Target, the UPF0145 protein Dred_2155 from Desulforamulus reducens: MIITTTGIIEGKPIRQYFGLVNGEAIMGANVVRDIFASITDIVGGRSGAYESKLAHAREIALEEMTEQARRMGANAIVGVDLDYEVIREGMLMVSASGTAVQI

Starting antibody Fv: VH: QVQLQQSGPRLVRPSQTLSLTCAISGDSVSKSRVVWSWIRQSPSRGLEWLGRTFYHSRWRNYYAVSVKSRITVNPDTSRNQFTLQLNSVTPEDTALYYCARDAHDEDNDEYEMYWGQGTLVTVSS VL: QSALTQPASVSGSPGQSITISCTGTSSDFEYFDDVSWYQQHPDKAPKVLLYDVSKRPSGVSSRFSGSKSGNTASLTISGLQAEDQADYHCSSEDDRFLGVFGGGTKLTVL

Predicted starting complex, target first:
Amino acid sequence: MIITTTGIIEGKPIRQYFGLVNGEAIMGANVVRDIFASITDIVGGRSGAYESKLAHAREIALEEMTEQARRMGANAIVGVDLDYEVIREGMLMVSASGTAVQI
Amino acid sequence: QVQLQQSGPRLVRPSQTLSLTCAISGDSVSKSRVVWSWIRQSPSRGLEWLGRTFYHSRWRNYYAVSVKSRITVNPDTSRNQFTLQLNSVTPEDTALYYCARDAHDEDNDEYEMYWGQGTLVTVSS
Amino acid sequence: QSALTQPASVSGSPGQSITISCTGTSSDFEYFDDVSWYQQHPDKAPKVLLYDVSKRPSGVSSRFSGSKSGNTASLTISGLQAEDQADYHCSSEDDRFLGVFGGGTKLTVL
């Protein structure tokens, strides 16, 4: 499965549009407070664990989106976008969206 | 005053489905920024989070890996309740089951967590 | 096994201070400050004592305090009272937006 932020892949024309696909993941309380306290964590060297949790949430969101596209019969997702939304303190939602296509 | 009232069977046979209900008063199950949970407690495992649900644009569910293939948490806005459904139970699912509500007000930084009264469920022949 | 390790029991006399530890088995725990503490009396649901390591909800006595250093969080109860005799659980969120609990600590007030 090819995943790209561009609307097209040069040299590989879109043969079919399957429609919108998306995926979502929630990060727990740690991320919101770590973002707020990030300056102190730079001094303490704690940014690695924080970034690891954020990367994991992105992976979950992308995996969910990709599985949806695969069930549609797609071989690529174009126009992929990642969004971050604080639902409340301690809940950061990571969302992935894109258009499932056949190239 | 938010209150959580649990109901459901206290004895379930192995391989059957365990179903529990948590009725909510003083709040709405669809209220934004509120998370609804099922938690259980047993001597062998202690406290365990089973699943969480909340509404944000749509209902979203998160389930513990240990029960993920067998669990469903369902909100019911018309009855203002949420349910636990645990399929294919075994004696290891014998536990004290709690529903819970947690909320965190960003403006006041006030954390609230309310628990139901608990339901002891025995899984036995 | 629990991802958070607590001593099975602790004891103290009225008026003393006691501390209950909660140690993560993953190195990531030292970088997070989402630790909660719950008090549970016999036949009762758990009650939140502390959240976010050291914050007290309204109605919780200032005798309960929390801290975290490295991979260990601590609950301290000062001025120990008979009513403090209960089970104490630490909790943190895992990376799948679910709580994990420690094994619990039984506090006996002598």

The site centres on target strands where hydrophobic I26, I87, M91 and M93 lie among E24, E85 and R88. Beside them are loop residue E89 and helical residues including N30, K53, H56, I60, E63 and E64. Numbering is sequential along each chain; antibody residues are marked heavy or light, and unmarked residues are the target's. All structures and binding outcomes here are computed rather than measured. Each candidate modifies the template, the best design so far.

## Candidate 1

The changes are heavy F54R (CDR-H2), heavy E106N (CDR-H3) and light D34Y (CDR-L1). Originally the phenylalanine rests against I26 and M91, the glutamate has no steady partner, and the aspartate touches A29 and N30. Predicted affinity is about flat, and the template stays. In a different pose, heavy R54 pairs with E85, and light Y34 hydrogen-bonds to the backbone around A29 and M91. These polar gains may offset lost hydrophobic packing.

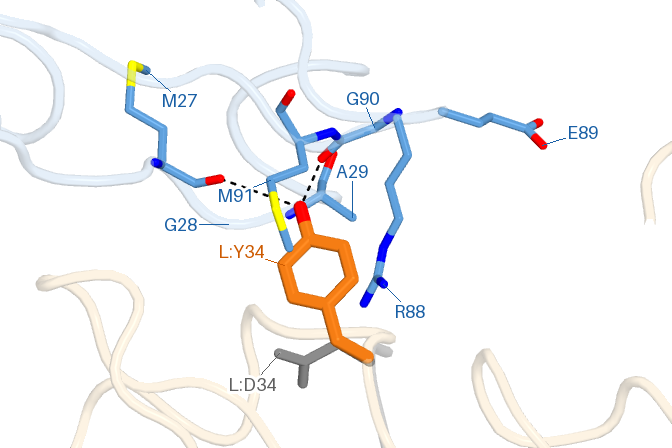
Light D34Y near M27, A29 and M91, with the old side chain gray, the new orange and target residues blue. Throughout, dashed lines are the polar contacts of just the one model drawn; the discussion ignores those that don't recur across predictions.

## Candidate 2

Light Y31I, light F32D and light D33Y replace CDR-L1 residues that respectively touch A49, lie against N30 and K53, and pair with R33. They are expected to leave binding about as is, so the template stands. Light I31 reaches K53 and the light Y33 backbone bonds to N30, perhaps compensating for the lost salt bridge.

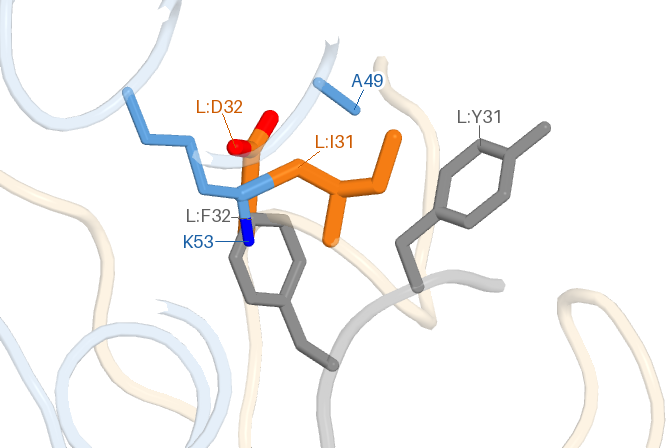
Light Y31I and light F32D beside A49 and K53.

## Candidate 3

Heavy H104W (CDR-H3) replaces a hydrogen-bond partner of E89, and light D33W replaces the salt-bridge partner of R33. With both in the binder, predicted affinity rises, and this becomes the template. Heavy W104 lies against E89 and light W33 against Y50. Heavy D109 and light D52 no longer crowd E89, so reduced repulsion may help alongside the aromatic packing.

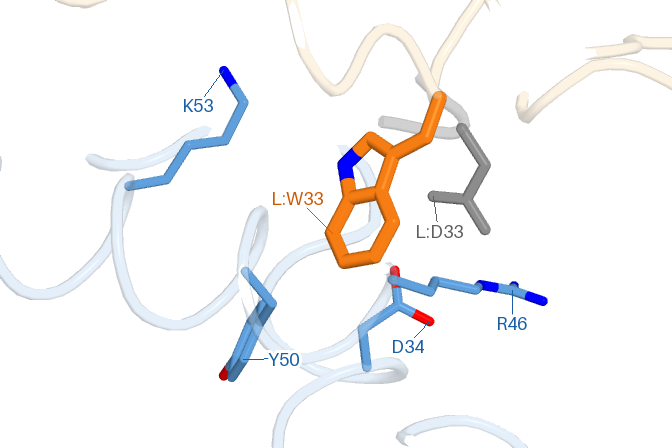
Light D33W near R46, Y50 and K53.

## Candidate 4

Heavy R33G (CDR-H1) removes a side chain touching I87 and R88. In CDR-L3, light D94N changes an unengaged residue and light D95L one hydrogen-bonded to H56. The computed result is a gain over the template, and all three carry forward. Light L95 nestles among M27, H56, A57 and I60 and bonds backbone to backbone with I26, which light N94 only grazes. Heavy G33 keeps the backbone bond to R88. The largely nonpolar patch plausibly suits leucine better than aspartate.

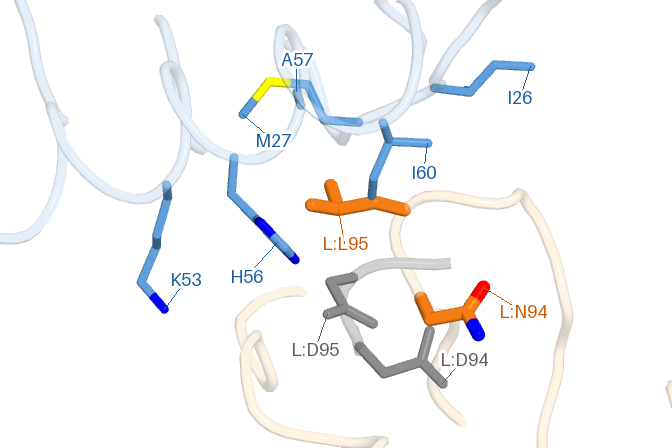
Light D95L and light D94N near I26, M27, H56 and I60.

## Candidate 5

This candidate combines heavy A103Y (CDR-H3), light E30W (CDR-L1) and light F97Y (CDR-L3). The alanine grazes R88, the glutamate is unengaged, and the phenylalanine covers I26 and M91. In the prediction, the changes seem to hurt badly, and they are dropped. The pose shifts: light W30 meets S52, K53 and H56, while light Y97 leaves M91 and bonds to the E24 backbone. Accommodating the added bulk and hydroxyl may disturb the fit.

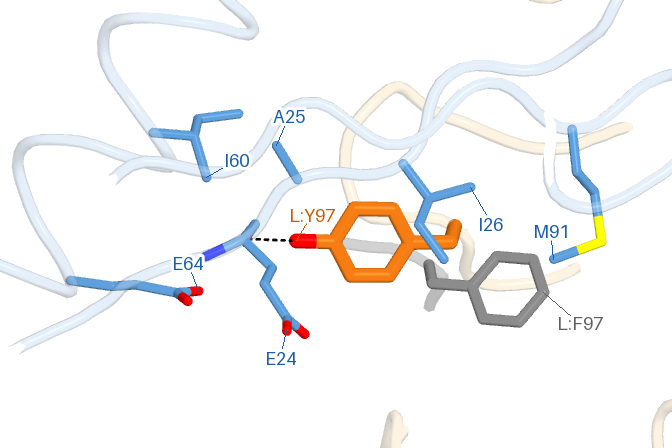
Light F97Y near E24, I26 and M91.

## Candidate 6

Light D34I replaces a residue that brushes G28, and light F97Q removes the ring from I26 and M91. Predicted affinity is probably down, so the template holds. Light I34 touches A29, N30 and V31. Light Q97 trades M91 for the E24 backbone, and light L95 loses its bond to I26. Glutamine may cover this hydrophobic surface less well.

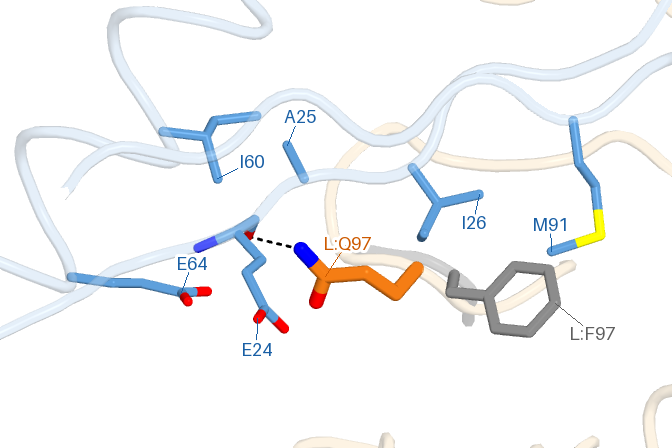
Light F97Q near E24, A25, I26 and M91.

## Candidate 7

Light F32Y changes a residue now without steady contact, and light L95P replaces the leucine among M27, H56, A57 and I60. The pair is expected to improve binding and joins the template. Light P95 retains I60 and the backbone bond to I26, while the light Y32 backbone bonds to N30. Light W33 now settles against I26 and G28, hydrogen-bonding to the I26 backbone. That repositioning, or proline stiffening its loop, could explain the gain.

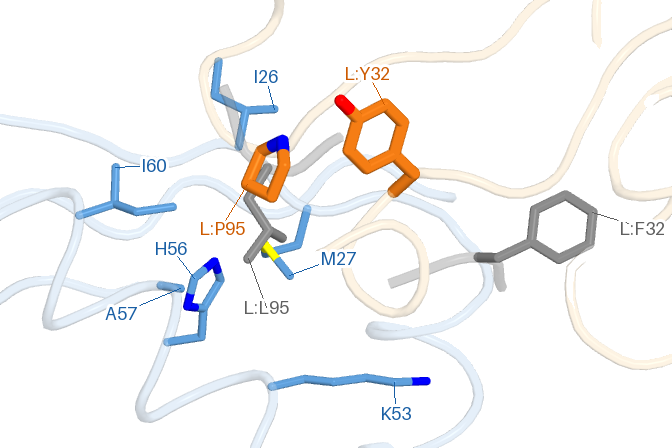
Light L95P and light F32Y with I26, M27, H56 and I60.

## Candidate 8

Heavy R58D (CDR-H2) reverses a charge paired with E24, and light E30N changes a residue skimming K53. With these in the binder, predicted affinity falls, and neither is kept. Neither new residue holds a steady contact. The lost salt bridge is the likeliest cause, since aspartate cannot complement the negative E24.

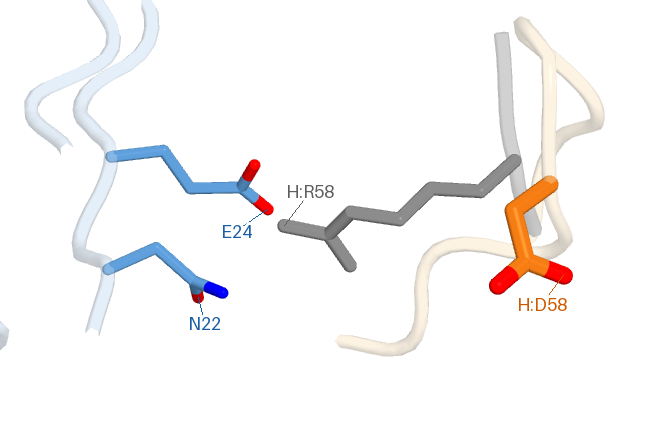
Heavy R58D near N22 and E24.

## Candidate 9

Heavy D102Y and heavy W104N alter CDR-H3, where the aspartate holds R88 by a salt bridge and a backbone hydrogen bond, and the tryptophan covers E89. The computed result is a large loss relative to the template, which stays. No reliable pose emerges, so new contacts are unknown, though losing the charge partner of R88 is a plausible cause.

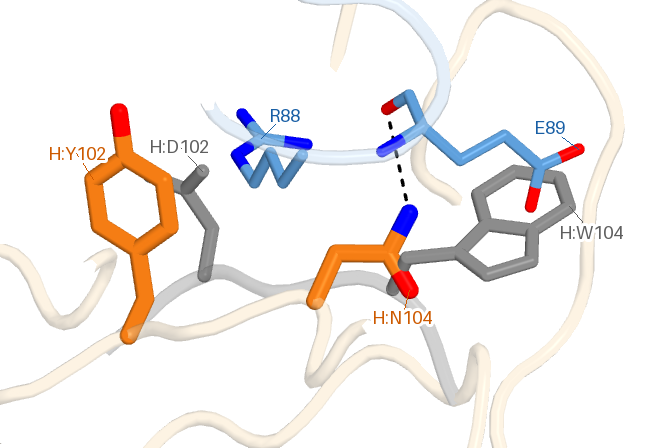
Heavy W104N and heavy D102Y with R88 and E89.

## Candidate 10

Heavy R60K (CDR-H2), heavy D102M and light R96Y (CDR-L3) each replace a salt-bridging residue, paired respectively with E24, with R88, and with E63 and E64. As modelled, the changes seem to hurt severely and are discarded. The pose is again too uncertain to read. Lysine keeps its charge, so the other two changes are more suspect, but none is tested alone.

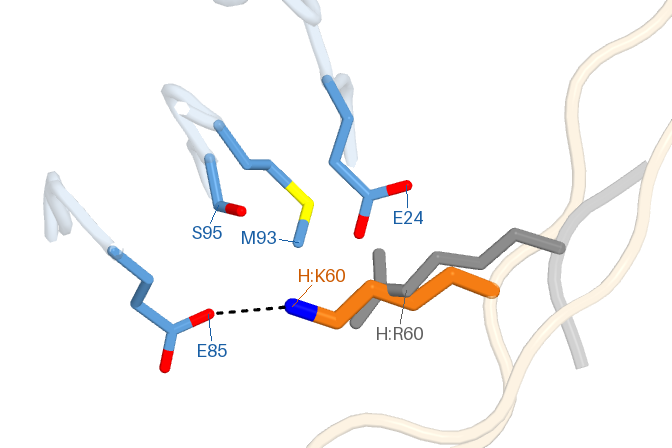
Heavy R60K with E24, E85 and M93.

## Candidate 11

Heavy W104Y changes the ring on E89, and light Y31G removes a tyrosine that now bonds to S52 and lies against K53 and H56. Predicted affinity is down, and the template remains. Heavy Y104 touches both R88 and E89, whereas light G31 offers only a backbone bond to K53. Lost packing on the helix probably matters more.

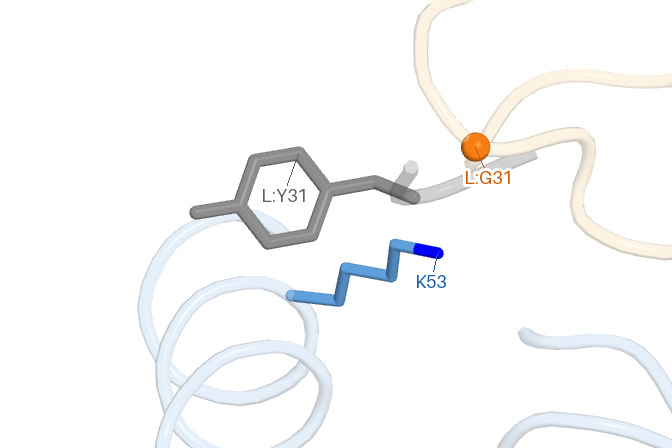
Light Y31G beside K53.

## Candidate 12

Light P95N replaces the proline against I60, and light F97Y the phenylalanine on I26 and M91. The pair is expected to weaken binding and is not kept. Both new residues preserve those contacts, and light N95 adds others, so local contacts do not explain the result. The cost may lie elsewhere: heavy F54 leaves I26, while light Y32 and light W33 lose hydrogen bonds.

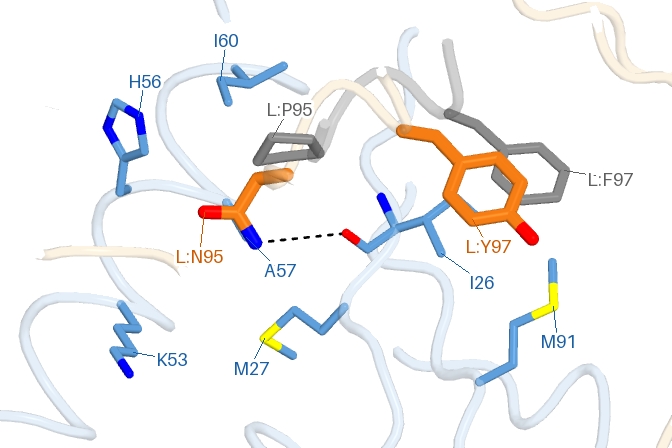
Light P95N and light F97Y near I26, I60 and M91.

## Candidate 13

The changes are heavy V35D (CDR-H1), heavy W104Y and light W33D. The old residues touch, respectively, M91, E89, and a patch of I26, M27, G28 and M91. With all three in the binder, predicted affinity falls sharply, and the template stands. Heavy D35 pairs with R88 and heavy Y104 keeps E89, but light D33 and heavy F54 both lose I26 and M91. A new salt bridge apparently cannot repay the lost hydrophobic cover.

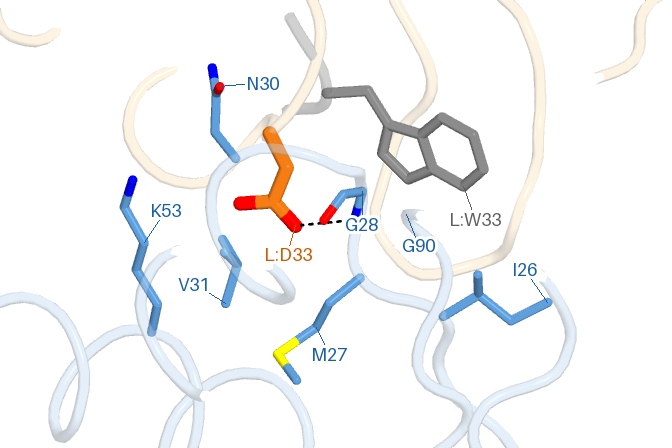
Light W33D near I26, M27, G28 and N30.

## Candidate 14

Heavy A103E changes the alanine grazing R88, light Y31L the tyrosine on S52, K53 and H56, and light R96Y the arginine paired with E63 and E64. The computed result is a large loss, so none carries forward. Heavy E103 hardly engages R88, and light L31 gives up S52. Light Y96 still touches I60 but cannot form the salt bridges, which likely contributes.

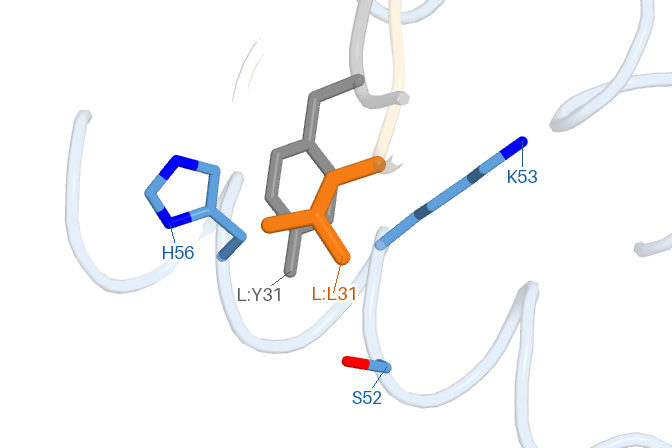
Light Y31L beside S52, K53 and H56.

## Candidate 15

Heavy H56Y (CDR-H2) replaces a histidine that bonds to E85 and touches I87 and M93, while light Y31K replaces the tyrosine on S52, K53 and H56. In the prediction, these changes seem to hurt greatly, and the template is retained. The pose shifts, with heavy Y56 keeping E85 and I87 but losing M93. Light K31 only skims A49 and K53, perhaps because a flexible positive side chain sits poorly beside another lysine.

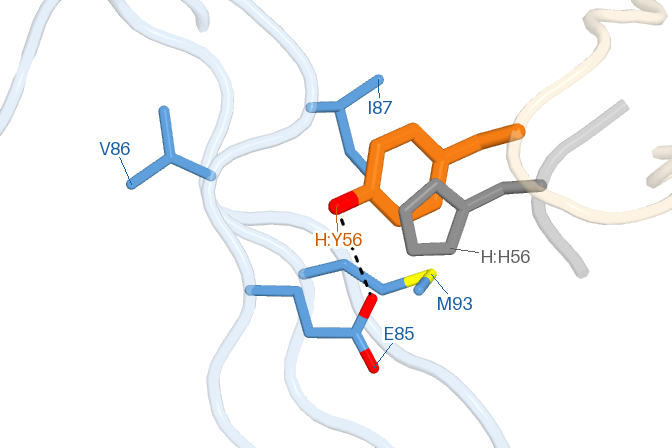
Heavy H56Y near E85, I87 and M93.

## The best design and what the predictions favor

Candidate 7 is the best overall, with predicted binding far better than the start and a confidently modelled interface. It carries heavy R33G and heavy H104W, plus light F32Y, light D33W, light D94N and light D95P.

Final sequence: VH: QVQLQQSGPRLVRPSQTLSLTCAISGDSVSKSGVVWSWIRQSPSRGLEWLGRTFYHSRWRNYYAVSVKSRITVNPDTSRNQFTLQLNSVTPEDTALYYCARDAWDEDNDEYEMYWGQGTLVTVSS VL: QSALTQPASVSGSPGQSITISCTGTSSDFEYYWDVSWYQQHPDKAPKVLLYDVSKRPSGVSSRFSGSKSGNTASLTISGLQAEDQADYHCSSENPRFLGVFGGGTKLTVL

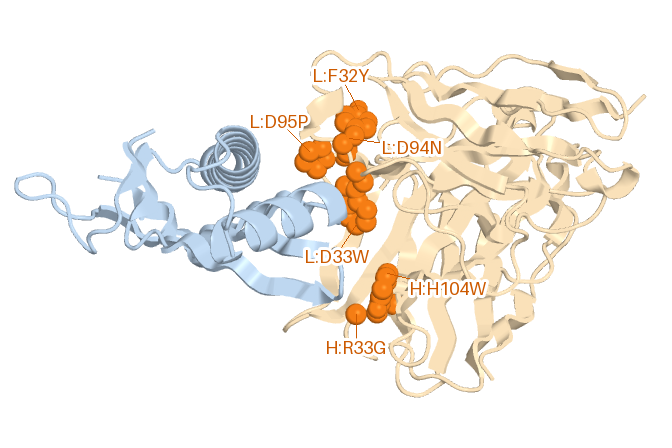
The final complex, with the target pale blue, the binder pale orange and side chains that differ from the start as orange spheres.

Because every candidate combines changes, preferences at single positions are inferences. The predictions favor hydrophobic cover over I26 and M91, supplied by light W33, light F97, heavy F54 and heavy V35. Around it they favor complementary charges: arginine at heavy 58 and heavy 60 for E24, aspartate at heavy 102 for R88, and arginine at light 96 for E63 and E64. They also favor a nonpolar residue at light 95 against I60, tyrosine at light 31 once it lies along K53 and H56, tryptophan at heavy 104 over E89, and histidine at heavy 56 beside E85.

They disfavor removing or reversing those charges, adding polarity at light 97, and placing acids against the hydrophobic centre. New polar contacts that come at the expense of that centre's packing at best break even here.